# Changing a minibinder against a Staphylococcus type I deoxyribonuclease

Our target was a type I site-specific deoxyribonuclease from Staphylococcus.

Target sequence: MVYQSEFALETEMMEQLKSNGYETVTIRDEQQLLDNFRSILNERHADKLNGHPLTDKEFQRLLTMINGKGIFESARILRDKMSLKRDDESEVYLSFWDTRNWCQNKFQITNQVSVDDTYKARYDVTILINGLPLVQIELKRRGIDINETFNQVMRYRKQNYTGLFHYIQLFIICKYQNNHLYSFEVV

Starting binder: EKSFFEVYEEILKEFDGLSKPEQILALIELIILFYEYMEENPDEDDYEDRLDAIKSFAKKVKLIN

Co-folded model of the target and the binder:
């Protein structure tokens, strides 16, 4: 059997993820990532926002509040409801996911690499949960050196200054010999 | 306020009813709770039981078929 290209394997993985309930989304740059996140925030909190979606100023304020720090500060931010002061000085409490009503969460996938400008983008799949990039999936051929994988993660973190990709919680290495998931690395 | 293992047990009770994407979110919730525990208890050395629980949960989760 001829080895499948990594592109064909990525396409197959995307199709399996779609069949499991993930929605495909096209995100090509940071602005599209932020627009998607903002749109989902507005949808999930429509009642609390009283029909007035977050303004540019309010959304920028939120981004400043969640701009990545250390792992522990990021965890606290993600788990707690966030109090945001609106332009009319009222307050709204925003959440980043729902563990009481699991079906209220929006699960998206994109095969876009972040701002890292190497040509590895076609082999990186990102899971977005409610618009936040929380899971990075890498396809690796069986036998690829684990140190090379670690170096990729470190370059990704060094080059990604968008803020939202600092929230990656789960890094999954999918080694292929039949598209099976055998390992993941938690940062 | 619920402890890590109380949340873990609640999520385990719901596991069979979670979709595969929801199982991934559940794993992330446990990881986040673990990080919060470590921040609140920086001098504790007995985190291995929590880490083992997360590893056990991760083995149950299915990303693809």
């Amino acid at each position: 059997m001829v080895y499948q290209s990594e592109f064909a394997l990525e396409t197959e993985m995307m199709e399996q993820l779609k069949s499991n309930g993930y929605e495909t989304v096209t995100i090509r740059d940071e602005q599209q990532l932020l627009d998607n996140f903002r749109s989902i925030l507005n949808e999930r909190h429509a009642d609390k926002l009283n029909g007035h979606p977050l303004t540019d100023k309010e959304f920028q304020r939120l981004l400043t509040m969640i701009n990545g720090k250390g792992i522990f500060e990021s965890a606290r931010i993600l788990r707690d409801k966030m109090s945001l002061k609106r332009d009319d000085e009222s307050e709204v409490y925003l959440s980043f996911w729902d563990t009481r009503n699991w079906c209220q969460n929006k699960f998206q996938i994109t095969n876009q690499v972040s701002v890292d400008d190497t040509y590895k983008a076609r082999y990186d799949v990102t899971i977005l949960i409610n618009g936040l990039p929380l899971v990075q999936i890498e396809l690796k051929r069986r036998g690829i050196d684990i140190n090379e994988t670690f170096n990729q993660v470190m370059r990704y973190r060094k080059q990604n200054y968008t803020g939202l990709f600092h929230y990656i919680q789960l890094f999954i290495i999918c080694k292929y010999q039949n598209n099976h998931l055998y390992s993941f690395e938690v940062v | 306020e619920k402890s890590f293992f109380e949340v873990y047990e609640e999520i385990l009770k719901e596991f069979d009813g979670l979709s595969k994407p929801e199982q991934i979110l559940a794993l992330i919730e446990l990881i986040i709770l673990f990080y919060e525990y470590m921040e609140e208890n920086p001098d504790e050395d007995d985190y291995e039981d929590r880490l083992d629980a997360i590893k056990s949960f991760a083995k149950k989760v299915k990303l693809i078929n």

All the structures and binding outcomes here were computed, not measured.

## P21N

With P21N, the binder was expected to bind less tightly than the starting design, our first template. Pro21, early in the binder's second helix, had rested against the target's Asn20, Gly21, Tyr22 and Phe107. Asparagine kept only the two aromatic partners, and binder Glu14 lost its hydrogen bond to target Trp102. Proline's compact, rigid ring may have suited this spot better.

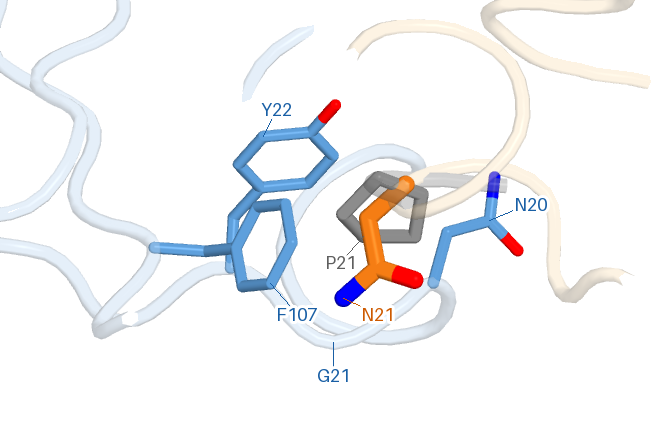
P21N beside target Asn20, Gly21, Tyr22 and Phe107, with the old side chain gray, the new one orange and target residues blue. Throughout, dashed lines are the polar contacts of just the one model drawn; the text follows the consensus of the predictions, so the two can differ.

## L25F and L63S

The mutant pairing L25F with L63S was flagged as probably far looser than the template. In the second helix, Phe25 touched everything leucine had, including the target's Trp97, Trp102 and Phe107. In the binder's tail, however, Ser63 gave up leucine's hold on target Leu17, Ile137 and Ile172. That made serine the likelier culprit, although this pair alone could not settle it.

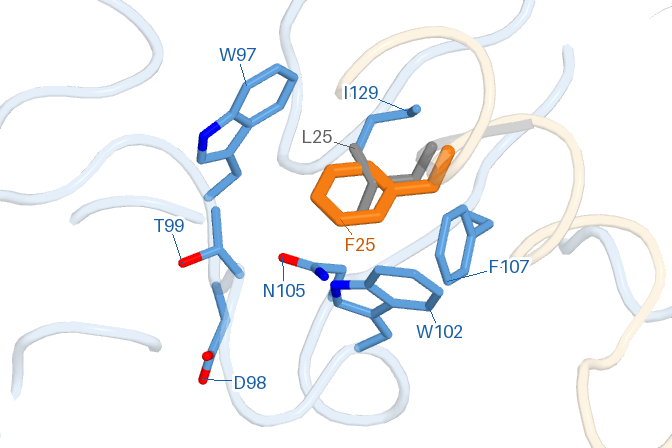
L25F among target Trp97, Trp102, Asn105, Phe107 and Ile129.

## E22Q

For the E22Q mutant, predicted affinity stayed about level with the template's. Glutamine, in the second helix, still lay against the target's Trp102 and Phe107, while its hydrogen bond moved from the backbone of target Cys103 to that of Trp102. Apparently the negative charge was dispensable.

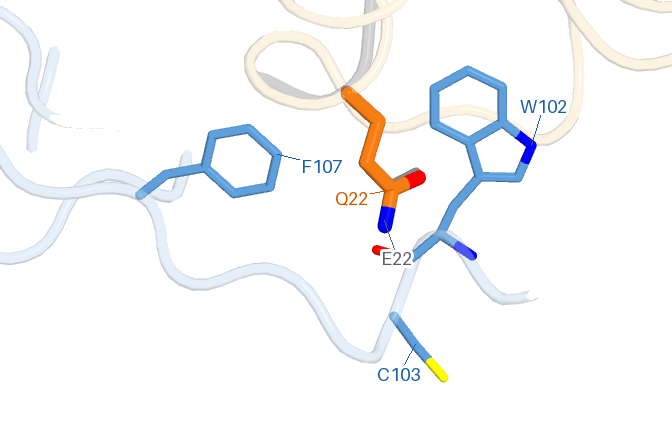
E22Q beside target Trp102, Cys103 and Phe107.

## L63N

The L63N mutant was predicted to lose a great deal of affinity. Here we had the tail position changed by itself. Like serine, asparagine made no lasting contact where leucine had met the target's Leu17, Ile137 and Ile172. Asparagine is fairly close to leucine in size, so its polarity was probably what this greasy patch could not accommodate.

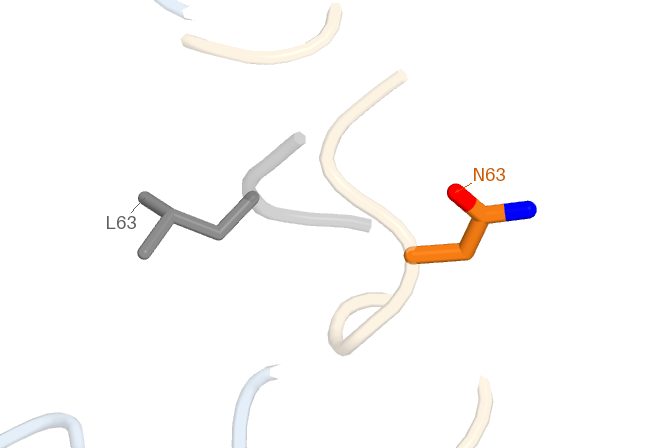
L63N, with the old binder laid onto the new pose and no target residue near enough to draw.

## L63I

Once the binder acquired L63I, the modelled complex was about as stable as before. Isoleucine kept target Ile172, left Leu17 and Ile137, and picked up Phe184. Set that beside serine and asparagine, and hydrophobic character seemed to matter more than the exact partners. The template kept its leucine.

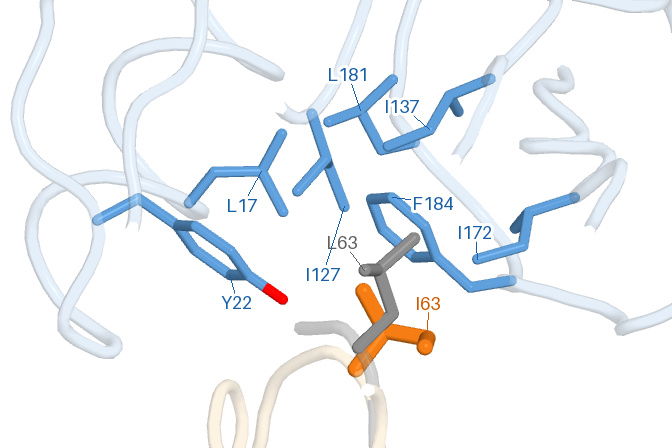
L63I among target Leu17, Ile137, Ile172 and Phe184.

## L27Y

Predicted binding after L27Y was essentially unchanged. This second-helix position had touched target Leu170, and the larger tyrosine also reached Val186. Meanwhile, binder Leu63 lost its contact with target Ile137 and its backbone hydrogen bond to Asn20. There appeared to be room for a ring, but no net reward.

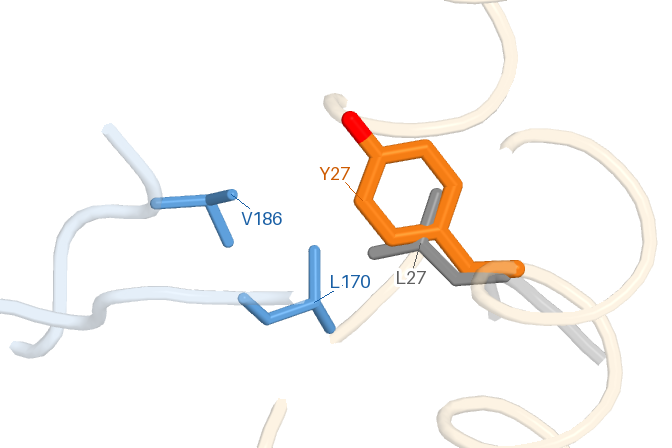
L27Y beside target Leu170 and Val186.

## L18Q

With L18Q, the binder was expected to hold the target less tightly. Leu18, in the loop between the binder's first two helices, had leaned on target Trp102. Glutamine still did, but the hydrogen bonds from binder Glu14 and Glu29 to target Trp102 and Trp97, respectively, disappeared. Despite some new contacts elsewhere, a polar amide may have made a poorer cover for the tryptophan ring.

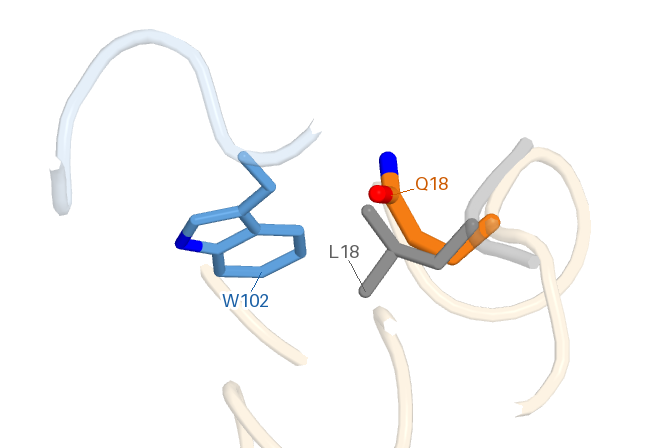
L18Q beside target Trp102.

## E39K

E39K came out as probably indistinguishable from the template in binding. Glu39, late in the binder's second helix, had touched target Phe72 and formed a salt bridge with Arg76. Lysine kept only the Phe72 contact. Why would a charge reversal cost so little? The binder's neighbouring Glu40 took over the bridge, which plausibly compensated.

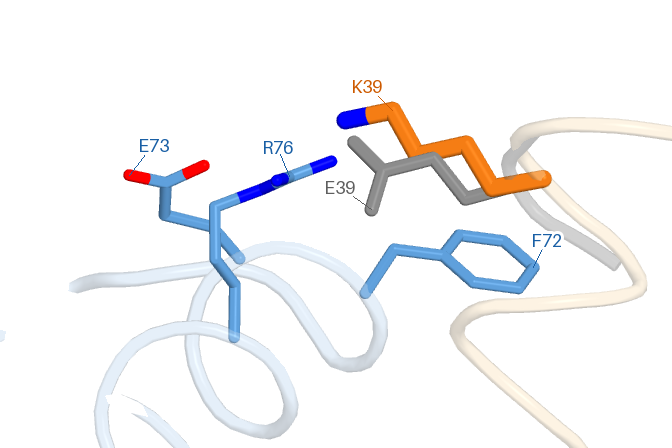
E39K near target Phe72, Glu73 and Arg76.

## I64V

For the I64V mutant, computed affinity remained near the template's. In the tail, the smaller valine kept target Gln16 and Leu17 and traded Asn179 for Asn20 and Phe184. Either branched, nonpolar side chain seemed adequate.

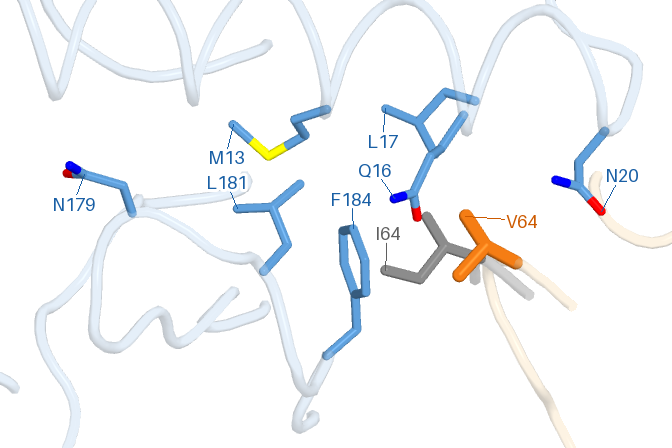
I64V among target Gln16, Leu17, Asn20, Asn179 and Phe184.

## I24L

The I24L mutant was predicted to keep roughly the template's affinity. Ile24, in the binder's second helix, had only grazed target Tyr22, Val135 and Leu170. Leucine settled against Val135, while binder Leu63 slipped away from target Ile137, so the small shifts may have cancelled out.

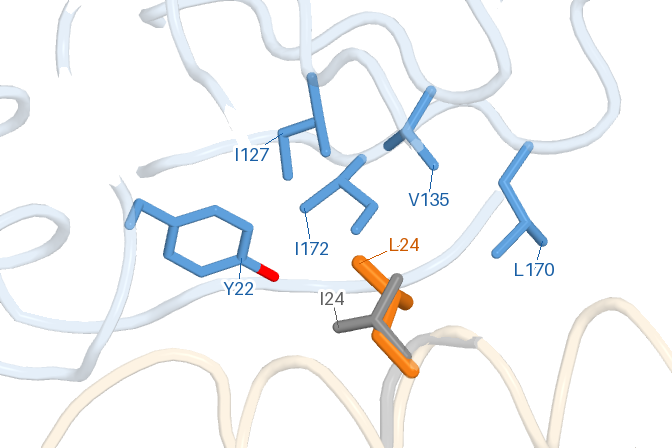
I24L near target Tyr22, Val135 and Leu170.

## P21F and E39R

Given P21F and E39R together, the complex was expected to be much less stable. Binder Phe21 lost proline's contact with target Asn20, and next door, Glu22 let go of target Cys103 and Phe107. Binder Arg39 stayed on target Phe72 but lost the bridge to Arg76. Since lysine had been tolerated at 39, suspicion fell on the bulky phenylalanine, although this time no replacement bridge appeared.

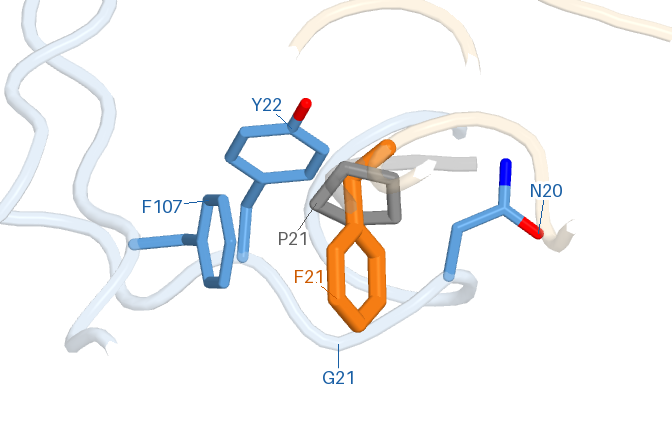
P21F beside target Asn20, Gly21, Tyr22 and Phe107.

## P21I

Predicted binding after P21I was reduced. Isoleucine retained all of proline's partners, so its own contacts did not explain the drop. But notice the neighbours: binder Glu22 again lost target Cys103 and Phe107, and Glu14 lost target Trp102. Proline may have helped shape the start of the helix in a way that hydrophobicity alone could not replace.

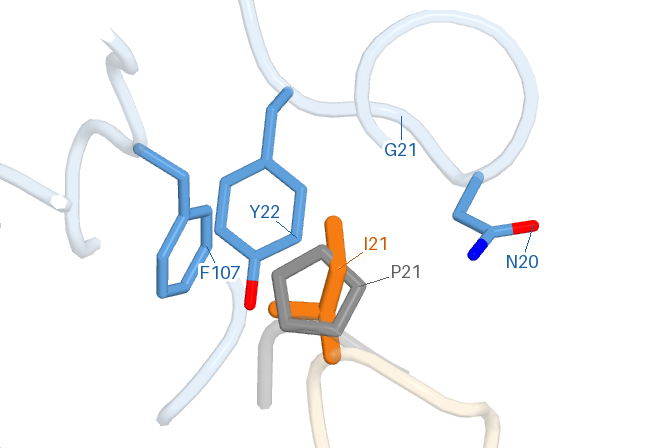
P21I beside target Asn20, Gly21, Tyr22 and Phe107.

## Y35K

With Y35K, the binder was expected to bind more tightly, and this mutant became the template. Tyr35, in the binder's second helix, had lain against target Ile71, Phe72 and Ala75. Lysine preserved those contacts and added a hydrogen bond to target Gln169, while binder Ile32 gained target Leu78. The likely lesson was that lysine could do two jobs, packing with its carbon chain and bonding with its amino tip.

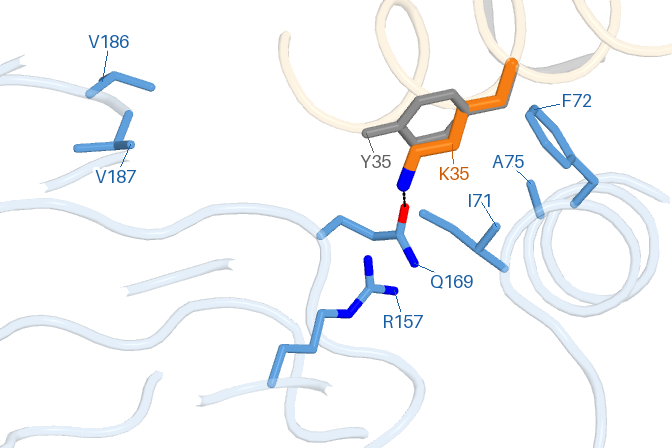
Y35K among target Ile71, Phe72, Ala75 and Gln169.

## P21F and K62R

P21F with K62R was flagged as probably much looser than the new template. Binder position 62, in the tail, only brushed target Phe184, whether as lysine or arginine. Phe21 again lost target Asn20, and binder Glu14, Glu22 and Glu29 lost their links to target Trp102, Phe107 and Arg79, respectively. Phenylalanine was never tried alone at 21, but both pairs pointed toward it.

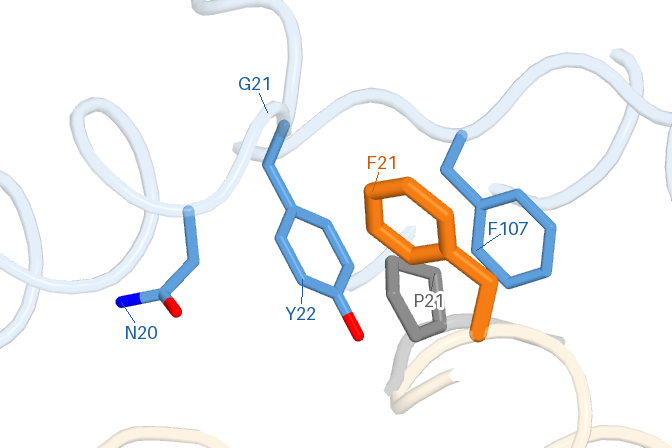
P21F near target Asn20, Gly21, Tyr22 and Phe107.

## E36I and E39D

For the mutant carrying E36I and E39D, predicted affinity rose, and both changes joined Y35K in the template. Glu36, in the binder's second helix, had bridged to target Arg79 but also sat near the like-charged Asp80. Isoleucine instead nestled against target Ala75, Arg76 and Arg79. Binder Asp39 kept glutamate's contact with target Phe72 and its bridge to Arg76.

Added packing and less repulsion may have outweighed the losses, which included binder Glu29's bonds to target Arg79 and Trp97. Still, neither change was tested alone, so the credit went to the pair.

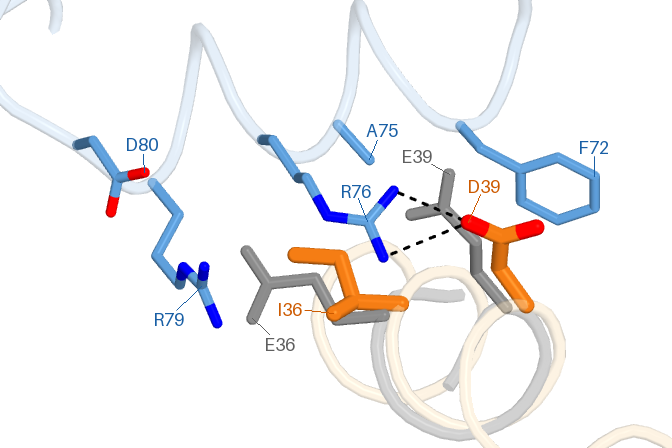
E36I and E39D beside target Phe72, Ala75, Arg76, Arg79 and Asp80.

## I32R and K62R

When the binder took on I32R and K62R, the modelled complex became less stable. Ile32, midway along the binder's second helix, had touched target Ala75, Leu78, Arg79, Trp97 and Gln169. Arginine lost Arg79 and Gln169, while binder Arg62 made no lasting contact. A positive charge in a largely nonpolar site beside target Arg79 was the plausible problem, though it was not isolated.

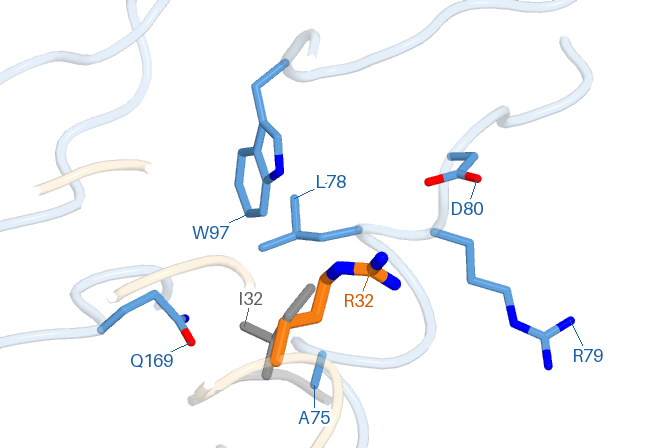
I32R among target Ala75, Leu78, Arg79, Trp97 and Gln169.

## E1D and I32V

Predicted binding after E1D and I32V was about the same, so the template stood. At the binder's amino terminus, Asp1 lost glutamate's salt bridge to target Arg79. Binder Val32 kept target Ala75, Trp97 and Gln169 but no longer reached Leu78 or Arg79. In this pairing, at least, those contacts seemed expendable.

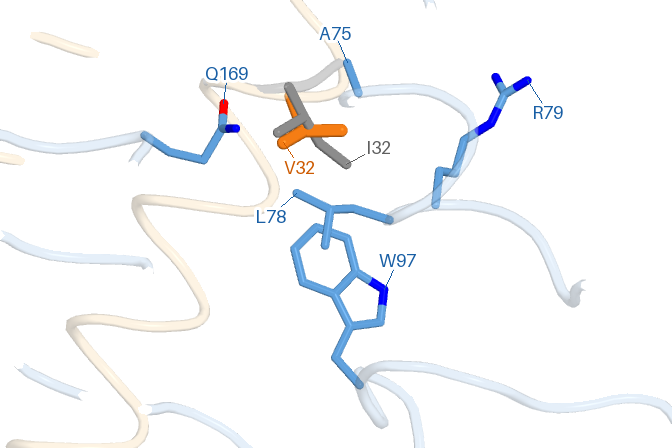
I32V among target Ala75, Leu78, Arg79, Trp97 and Gln169.

## Y35K, E36I and E39D together

The best design carried Y35K, E36I and E39D, and was predicted to bind more tightly than the starting binder.

Its sequence: EKSFFEVYEEILKEFDGLSKPEQILALIELIILFKIYMDENPDEDDYEDRLDAIKSFAKKVKLIN

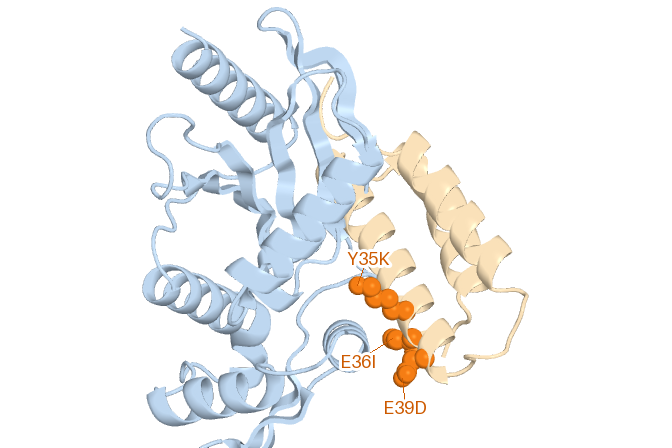
The whole complex, with the target pale blue, the binder pale orange, and the Y35K, E36I and E39D side chains as orange spheres.

So what did this target want? The predictions favored proline at binder position 21, against target Tyr22 and Phe107, and leucine or isoleucine at 63, on the hydrophobic patch around target Ile172. They preferred leucine to glutamine at 18, on target Trp102, and accepted isoleucine or valine at 32. Binder Leu25 and Ile28 also sat against target Trp97, though their contributions were never isolated.

The predicted gains came late in the second helix: lysine at 35, reaching target Gln169, and nonpolar isoleucine at 36 paired with aspartate at 39, facing target Arg76. Binder positions 22, 24, 27 and 64 tolerated the changes tried without benefit. The predictions argued against replacing Pro21, against polar side chains at 18 or 63, and, less certainly, against arginine at 32.